# Reading a Nanobody Interface, One Mutation at a Time

The target is a PepSY domain-containing protein from Gammaproteobacteria, and the binder is a nanobody. Both chains are numbered sequentially from their first residue shown.

Target sequence: RDAGTIKSFEELNKNAIAKHPGSSVHDTELEEEYGRYIYQVELRDPQGVKWDLELDAATGAVLKDHQAD

Starting binder sequence: QVQLVESGGGSVQAGGSLRLSCAASGKTDGLLAVGWFRQAPGKEREGVAALISIGDETYYADSVKGRFTVSLDNAKNTVYLQMNSLKPEDTALYYCAAVESKKFRLLGPESYDYWGQGTQVTVSA

Computed backbone of the complex, before any changes:
């Protein structure tokens, strides 16, 4: 078992989009903090609303989800 | 401290394939990612694909997903971009780039620290 791996970006995006179904991915960032990887993704939902999410890249868990301007 | 050299560019007809190589040398053990970018005349440089050192995960621009594949040969310290089903709109100068920073936009050229010289890809109709 590889403790230093992350989930695929396909899976991370799927988890993010599940929070706002029908969204498209418009921007992505990866950050390393003390051995932890955080995936940041901007979504645009079908109504044009922007959402900023952060996911734990190792587990796929959504850590933050809030509306962007 | 990191040198990147692209090769494998050329001319091909639409529907064809090419494989680009990015040979890395120098102090490469601190790199977080290697990315492929392209720039067509009169356009901004755009991200094509990225390979992340942790887990060797890959990310692709929507315009190339399913057609392009990034891979790594660790023994040769070389990243490849396999380009299939090429279209005239893929015509561009292709660059490889590498990230040393701890935070970066996966396909954002402004986030990448080291750049190769570029290799031309021309796809004719």
């Amino acid at each position: 078992r590889d403790a230093g791996t992350i989930k695929s970006f396909e899976e991370l995006n799927k988890n993010a989009i599940a929070k706002h179904p029908g969204s498209s991915v418009h921007d992505t960032e990866l950050e390393e903090e003390y051995g932890r990887y955080i995936y940041q993704v901007e979504l645009r939902d079908p109504q044009g609303v922007k959402w900023d999410l952060e996911l734990d890249a190792a587990t796929g868990a959504v850590l933050k989800d809030h509306q962007a301007d | 401290q990191v040198q990147l050299v692209e090769s494998g560019g050329g001319s091909v007809q639409a529907g064809g394939s090419l494989r680009l190589s990015c040979a890395a040398s120098g102090k490469t053990d601190g790199l977080l990612a290697v990315g492929w970018f392209r720039q067509a005349p009169g356009k901004e440089r755009e991200g094509v694909a990225a390979l992340i050192s942790i887990g060797d995960e890959t990310y692709y621009a929507d315009s190339v997903k399913g057609r392009f594949t990034v891979s790594l040969d660790n023994a040769k310290n070389t990243v490849y971009l396999q380009m299939n089903s090429l279209k005239p709109e893929d015509t561009a100068l292709y660059y490889c780039a590498a990230v040393e920073s701890k935070k970066f936009r996966l396909l954002g050229p402004e986030s990448y620290d080291y750049w190769g010289q570029g290799t031309q890809v021309t796809v004719s109709a």

The structures and binding effects here are all computed, not measured, and may be mistaken.

The site on the target combines an N-terminal loop (Arg1 to Ser8), a helix bearing Phe9 and Asn13, and strands running through Val25 to Glu32 and Tyr37 to Tyr39. It is mixed in character: Phe9, Leu30 and Tyr37 offer greasy or aromatic surface, while Asp27, Glu29, Glu31 and Glu32 make one strand strongly acidic. In the starting model, the binder's CDR1 and CDR2 lie mostly against the loop, Phe9 and Tyr37. Its CDR3 runs along the acidic strand, pairing with it through backbone hydrogen bonds and placing Lys102, Lys103 and Arg105 near the acids.

Each mutant below is compared with the baseline, meaning the best-ranked design up to that point.

## Trial 1: Leucine 32 to phenylalanine

Binder residue 32 sits in CDR1. What happens when its branched aliphatic side chain becomes an aromatic ring?

Result: The mutant ranks higher and becomes the baseline. Leu32 rests against the target's Tyr37; Phe32 keeps that contact and adds Leu30. A larger, flat, nonpolar side chain plausibly suits this greasy patch. The gain comes even though, in CDR3, Lys103 loses its salt bridge with the target's Glu29 and Arg105 its packing there.

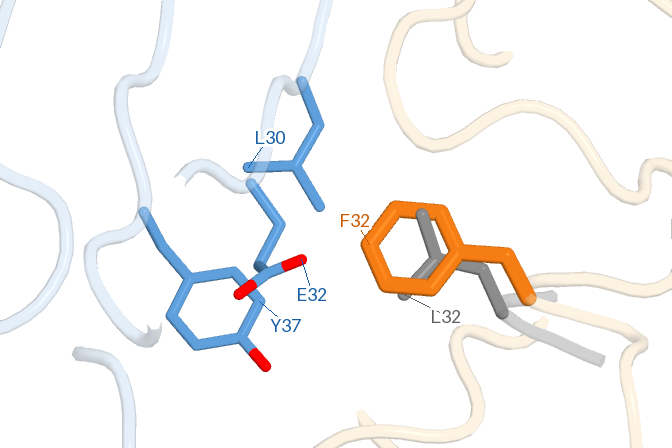
Leucine 32 to phenylalanine, with the old side chain gray, the new one orange, and target residues Leu30, Glu32 and Tyr37 blue. The close-ups each come from a single predicted structure, whose polar contacts are dashed; some don't hold up in repeat predictions, and the text doesn't count them.

## Trial 2: Aspartate 56 to glycine and leucine 106 to tryptophan

One mutation removes a charged side chain in CDR2; the other puts a large aromatic in CDR3. Does the pair help?

Result: The pair ranks far lower, and the baseline stands. Asp56 has no steady contact with the target, whereas Leu106 packs against Phe9 and Thr28 and shares a backbone hydrogen bond with Thr28. The mutant's modelled placement is too uncertain to read new contacts from. Tryptophan may be too bulky for Leu106's place, but the two mutations are not separated here.

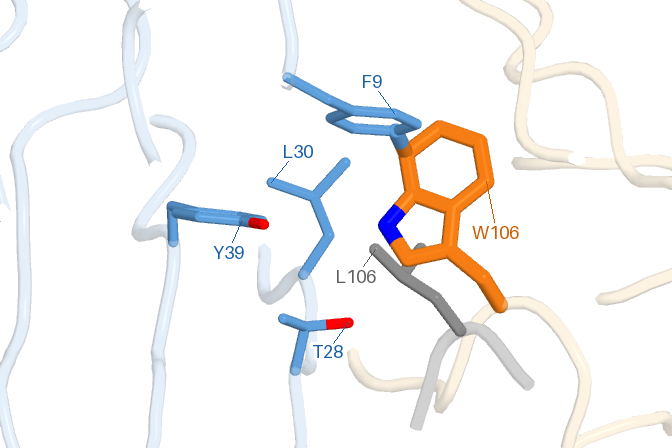
Leucine 106 to tryptophan, shown with target residues Phe9, Thr28, Leu30 and Tyr39.

## Trial 3: Tyrosine 59 to arginine and lysine 103 to arginine

In CDR2 an aromatic becomes a positive charge; in CDR3 one positive charge replaces another. How does the pair fare?

Result: Together they are computed to be strongly unfavorable, so neither is kept. Tyr59 packs on the target's Phe9 and Thr28, and Lys103 on Glu29 and Glu31. Again the mutant's pose is unreliable. Placing a charge beside Phe9 is a plausible problem, since lysine to arginine preserves charge, but the pair cannot settle which mutation does the harm.

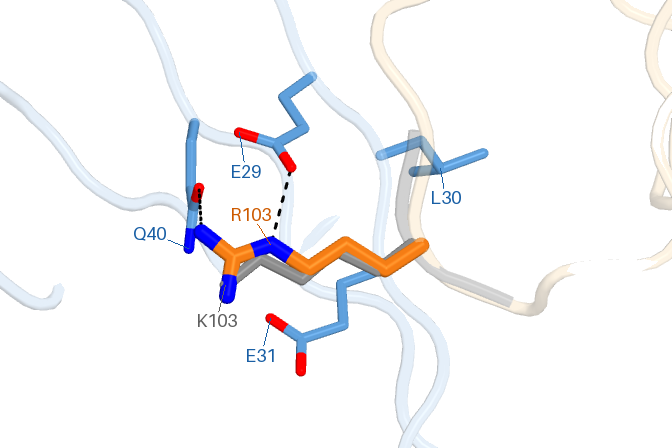
Lysine 103 to arginine, shown with target residues Glu29, Leu30, Glu31 and Gln40.

## Trial 4: Tyrosine 59 to threonine

Now CDR2 position 59 changes alone. Can a small, partly polar side chain replace the aromatic ring?

Result: This mutation is predicted to diminish binding, and the baseline is unchanged. Tyr59 touches both Phe9 and Thr28 of the target, while Thr59 reaches only Phe9. The likely reason is size: threonine offers much less surface to cover this spot.

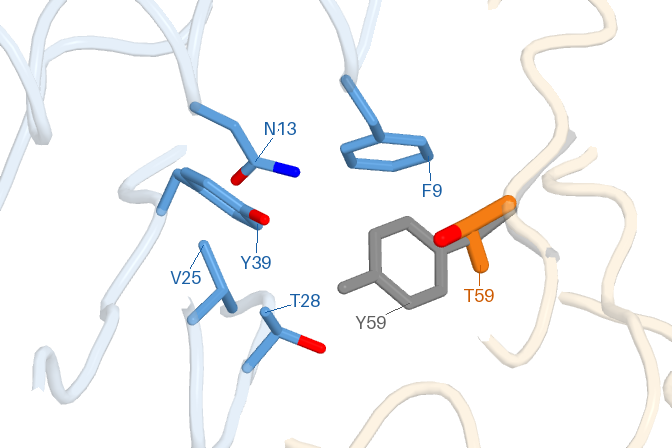
Tyrosine 59 to threonine, shown with target residues Phe9, Asn13, Val25, Thr28 and Tyr39.

## Trial 5: Lysine 102 to tyrosine

Position 102 is in CDR3, beside the acidic strand. Will an aromatic side chain serve as well as a positive one?

Result: No; the mutant ranks far lower and is dropped. Lys102 packs on the target's Glu32, forms a salt bridge with it, and shares a backbone hydrogen bond. Tyr102 retains only the backbone bond. Losing a positive charge next to an acid is the probable cost.

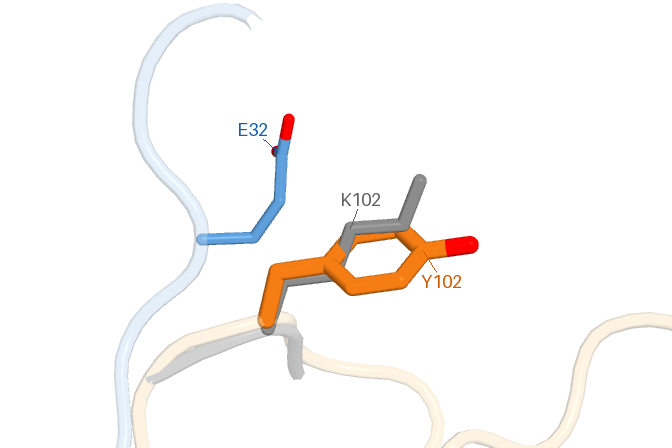
Lysine 102 to tyrosine, shown with target residue Glu32.

## Trial 6: Lysine 102 to arginine

The same CDR3 position now keeps its positive charge but gains a larger head group. Which way does the ranking move?

Result: It moves up: arginine 102 is computed to be favorable and joins phenylalanine 32 in the baseline. Arg102 keeps the packing and the backbone hydrogen bond with the target's Glu32, though the model no longer shows the salt bridge. A positive charge still suits this acidic surface, but the contacts do not explain why arginine surpasses lysine.

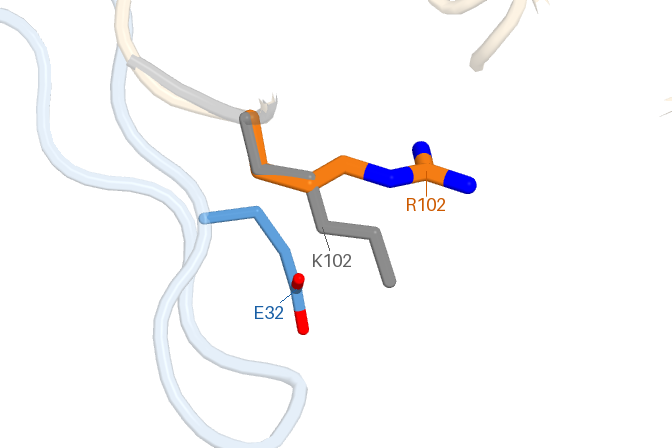
Lysine 102 to arginine, shown with target residue Glu32.

## Trial 7: Tyrosine 59 to tryptophan

Back in CDR2, the aromatic at 59 becomes a larger one. Does more surface mean a better design?

Result: Quite the opposite, as the mutant ranks far lower and tyrosine stays. Trp59 keeps Phe9 and Thr28 of the target and adds Asn13 and Val25, so the contact pattern does not account for the drop. Perhaps the bulkier side chain fits at a cost that contacts alone do not reveal.

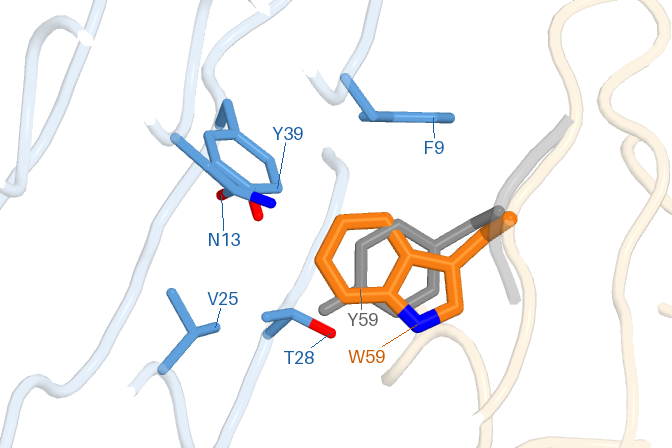
Tyrosine 59 to tryptophan, shown with target residues Phe9, Asn13, Val25, Thr28 and Tyr39.

## Trial 8: Serine 53 to tyrosine

Residue 53 is a small polar residue in CDR2. Can a large aromatic find something to hold there?

Result: The mutant ranks level with the baseline, which is retained. Ser53 only grazes the target's Arg1, and Tyr53 makes no lasting contact at all. Elsewhere, Arg102 regains a salt bridge with Glu32, without a visible benefit in rank. With so little contact before or after, a neutral result is unsurprising.

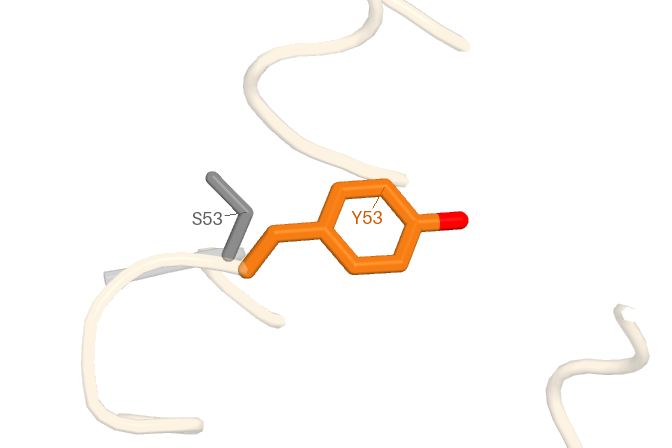
Serine 53 to tyrosine, with no target residue close enough to be drawn.

## Trial 9: Glutamate 57 to aspartate

This CDR2 mutation keeps the negative charge but shortens the side chain. Does the length matter?

Result: Not noticeably: the two designs rank about equally, and glutamate stays. Both residues pack on the target's Ile6 and Phe9. Their shared charge and similar size probably explain the tie.

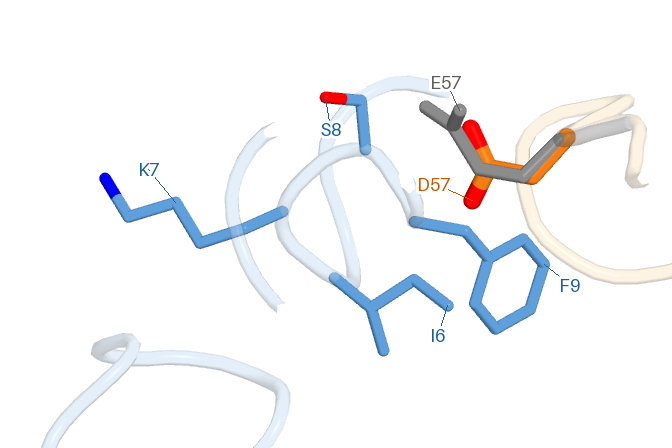
Glutamate 57 to aspartate, shown with target residues Ile6, Lys7, Ser8 and Phe9.

## Trial 10: Glycine 55 to arginine

Glycine 55, in CDR2, has no side chain. What does a long, positive one add?

Result: Little overall, since the ranking hardly changes and the baseline holds. Gly55 merely brushes the target's Asp2 and Ala3. Arg55 packs on Gly4 and Tyr37 and hydrogen-bonds to Tyr37 and to Gly4's backbone. Arg102 also gains a salt bridge with Glu32, and Leu106 gains packing on Leu30 and Tyr39. Against this, Ile54 loses Tyr37 and Glu57 loses Phe9, so gains and losses may offset.

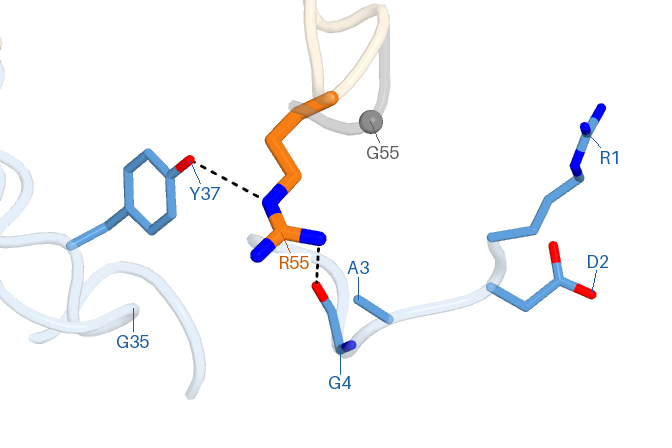
Glycine 55 to arginine, shown with target residues Arg1, Asp2, Ala3, Gly4, Gly35 and Tyr37.

## Trial 11: Leucine 106 to phenylalanine

Here CDR3 position 106 changes alone, from aliphatic to aromatic. Is the larger nonpolar group welcome?

Result: It is predicted to diminish binding greatly, and leucine remains. Phe106 keeps Leu106's packing on the target's Phe9 and Thr28 and its backbone bond to Thr28, then adds Glu29, Leu30 and Tyr39. Nearby, Lys103 and Arg105 gain contacts with Glu29, while Phe104 loses its packing on Leu30. These contacts do not explain so large a fall; a ring too big for the space is one possibility.

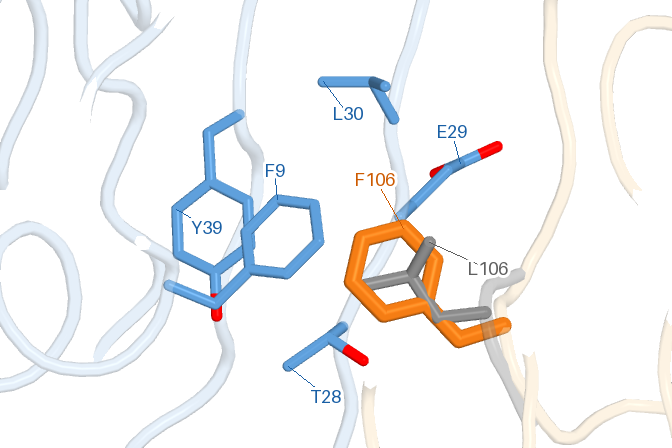
Leucine 106 to phenylalanine, shown with target residues Phe9, Thr28, Glu29, Leu30 and Tyr39.

## Trial 12: Isoleucine 52 to valine and isoleucine 54 to valine

Both CDR2 mutations trim a branched, greasy side chain slightly. Does the interface suffer?

Result: The pair is predicted to boost binding, and both valines enter the baseline. Val52 packs on the target's Leu30 as well as Phe9, while Val54 keeps Thr5, Ile6 and Tyr37. Ser53 gains a hydrogen bond to Asp2, and Arg102 a salt bridge with it. Slightly smaller nonpolar side chains may let the loop settle better, though neither valine can be credited separately.

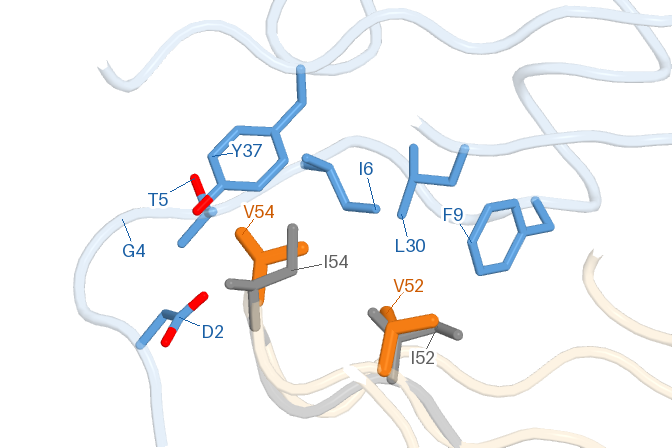
Isoleucines 52 and 54 to valine, shown with target residues Asp2, Gly4, Thr5, Ile6, Phe9, Leu30 and Tyr37.

## Trial 13: Arginine 102 to glycine

What remains at this CDR3 position if the side chain is removed?

Result: Too little, it seems: the mutant ranks lower and arginine stays. Gly102 keeps the backbone hydrogen bond with the target's Glu32 but loses the packing there and the salt bridge with Asp2. Ser53 also loses its bond to Asp2, and Lys103 trades packing on Glu29 for a salt bridge. The missing positive charge is the likely reason.

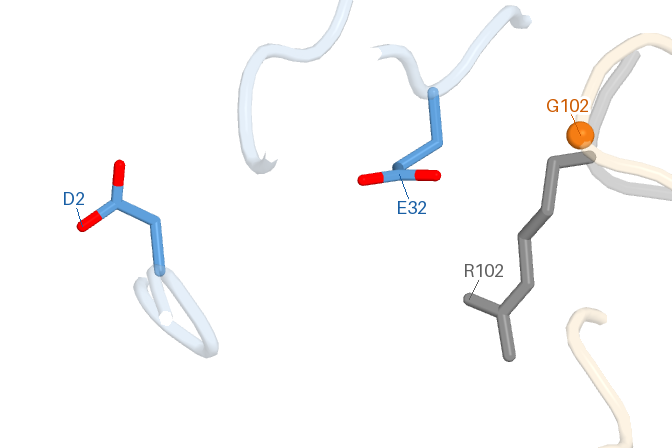
Arginine 102 to glycine, shown with target residues Asp2 and Glu32.

## Trial 14: Serine 53 to asparagine

In CDR2, one small polar residue replaces another. Is there anything to gain?

Result: No clear change in rank appears, so serine is kept. Ser53 has a backbone hydrogen bond and a further hydrogen bond with the target's Asp2. Asn53 keeps a hydrogen bond and adds packing, but loses the backbone pairing. The binder's Asp56 also gains a salt bridge with the target's Arg1. Similar polarity probably allows this near-even exchange.

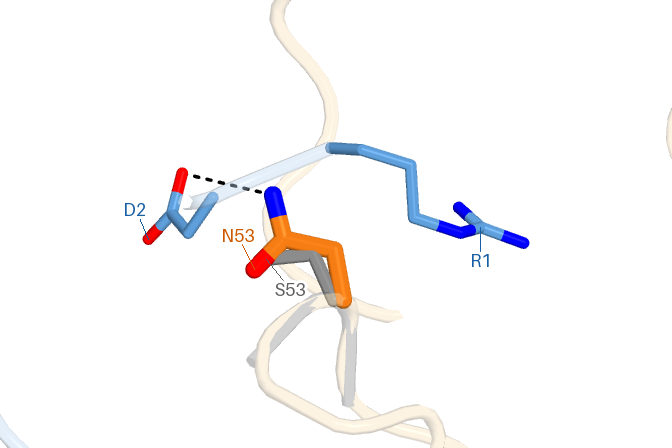
Serine 53 to asparagine, shown with target residues Arg1 and Asp2.

## Trial 15: Glutamate 57 to tyrosine

This time CDR2 position 57 loses its charge and gains a ring. Does the site notice?

Result: Barely, as the mutant ranks about even and the baseline stays. Glu57 packs on the target's Ile6, Ser8 and Phe9; Tyr57 keeps Ile6 and Phe9 and hydrogen-bonds to Ile6's backbone. Meanwhile Ser53 and Arg102 lose their polar contacts with Asp2, and Val54 its packing on Ile6. The new contacts may roughly balance those lost.

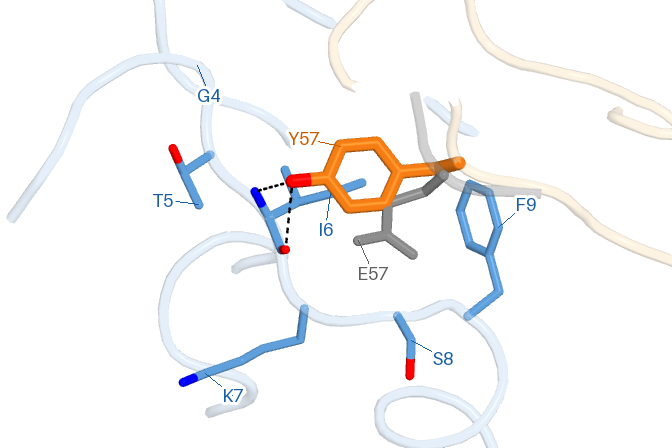
Glutamate 57 to tyrosine, shown with target residues Gly4, Thr5, Ile6, Lys7, Ser8 and Phe9.

## Trial 16: Serine 53 to glutamine

Can a longer polar side chain do better at CDR2 position 53?

Result: It ranks neither clearly higher nor lower, and serine remains. Gln53 gives up both hydrogen bonds with the target's Asp2, only skimming Arg1 and Asp2, and Arg102 loses its salt bridge with Asp2. The even ranking suggests that these loop contacts carry modest weight in the prediction.

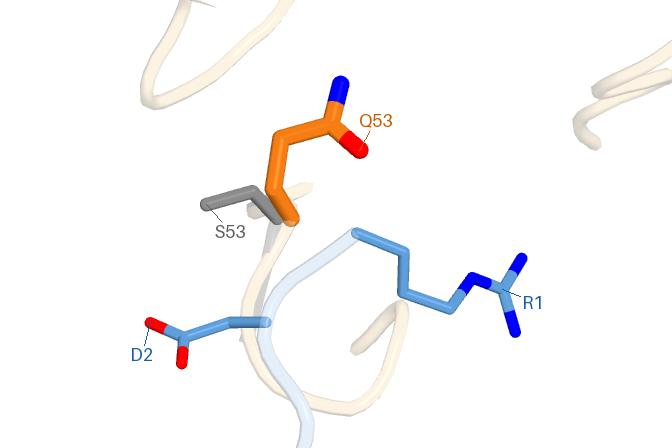
Serine 53 to glutamine, shown with target residues Arg1 and Asp2.

## Trial 17: Valine 54 to methionine and leucine 106 to asparagine

CDR2 receives a longer nonpolar side chain, and CDR3 exchanges a nonpolar one for a polar one. What does the pair do?

Result: The mutant ranks far lower, leaving the baseline in place. Val54 packs on the target's Thr5, Ile6 and Tyr37; Leu106 covers Phe9 and Thr28. The new pose is too doubtful to interpret. Polar asparagine is a plausible poor match for Phe9, but methionine's share remains unknown.

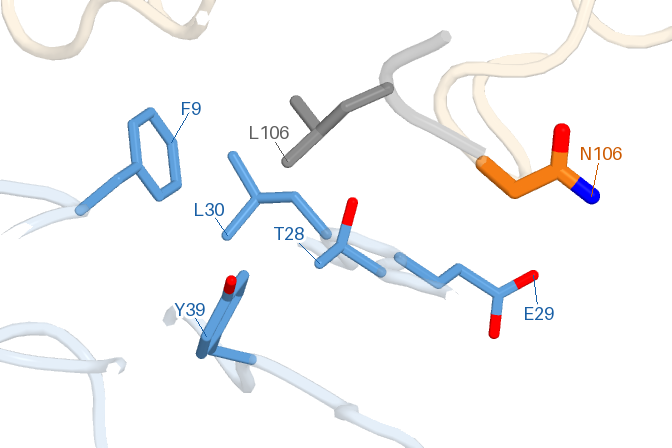
Leucine 106 to asparagine, laid onto the earlier design's pose, with target residues Phe9, Thr28, Glu29, Leu30 and Tyr39.

## The best design overall

The best design is the baseline set in trial 12, carrying phenylalanine 32, valine 52, valine 54 and arginine 102. It ranks far higher than the starting design, and its interface is modelled with confidence.

Final binder sequence: QVQLVESGGGSVQAGGSLRLSCAASGKTDGLFAVGWFRQAPGKEREGVAALVSVGDETYYADSVKGRFTVSLDNAKNTVYLQMNSLKPEDTALYYCAAVESRKFRLLGPESYDYWGQGTQVTVSA

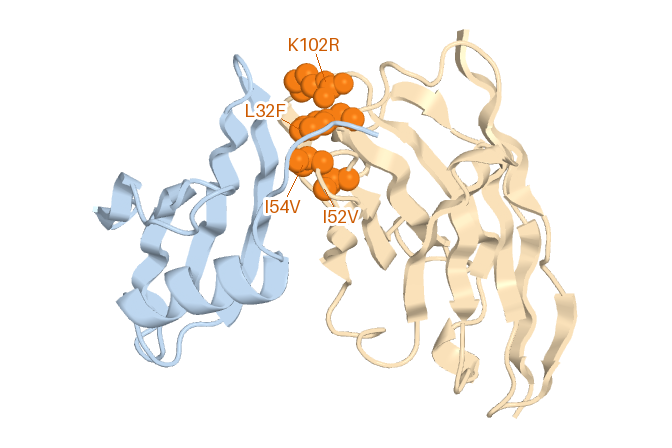
The whole final complex, with the target pale blue, the binder pale orange, and the side chains that differ from the start as orange spheres.

## What this target wants from a binder

The predictions favor a binder that matches both halves of the site. Against the greasy surface, they favor phenylalanine at 32, near Leu30 and Tyr37, and compact valines at 52 and 54, though the valines are supported only as a pair.

Tyrosine at 59 and leucine at 106 both cover Phe9 and Thr28, and every replacement tried ranks lower. At 59, threonine and tryptophan each fail alone; at 106, phenylalanine does. The evidence against arginine 59, tryptophan 106 and asparagine 106 is less certain, because each came with a second mutation.

Along the acidic strand, position 102 favors a positive side chain, with arginine above lysine and both tyrosine and glycine unfavorable. Lys103 and Arg105 also lie beside acids, so keeping their charge is sensible, but neither was tested alone. Positions 53, 55 and 57 tolerate varied side chains and offer little predicted gain.

The predictions advise against enlarging 59 or 106, or removing the positive charge at 102. They also warn against counting contacts: tryptophan 59 and phenylalanine 106 both touch more of the target, yet rank far lower.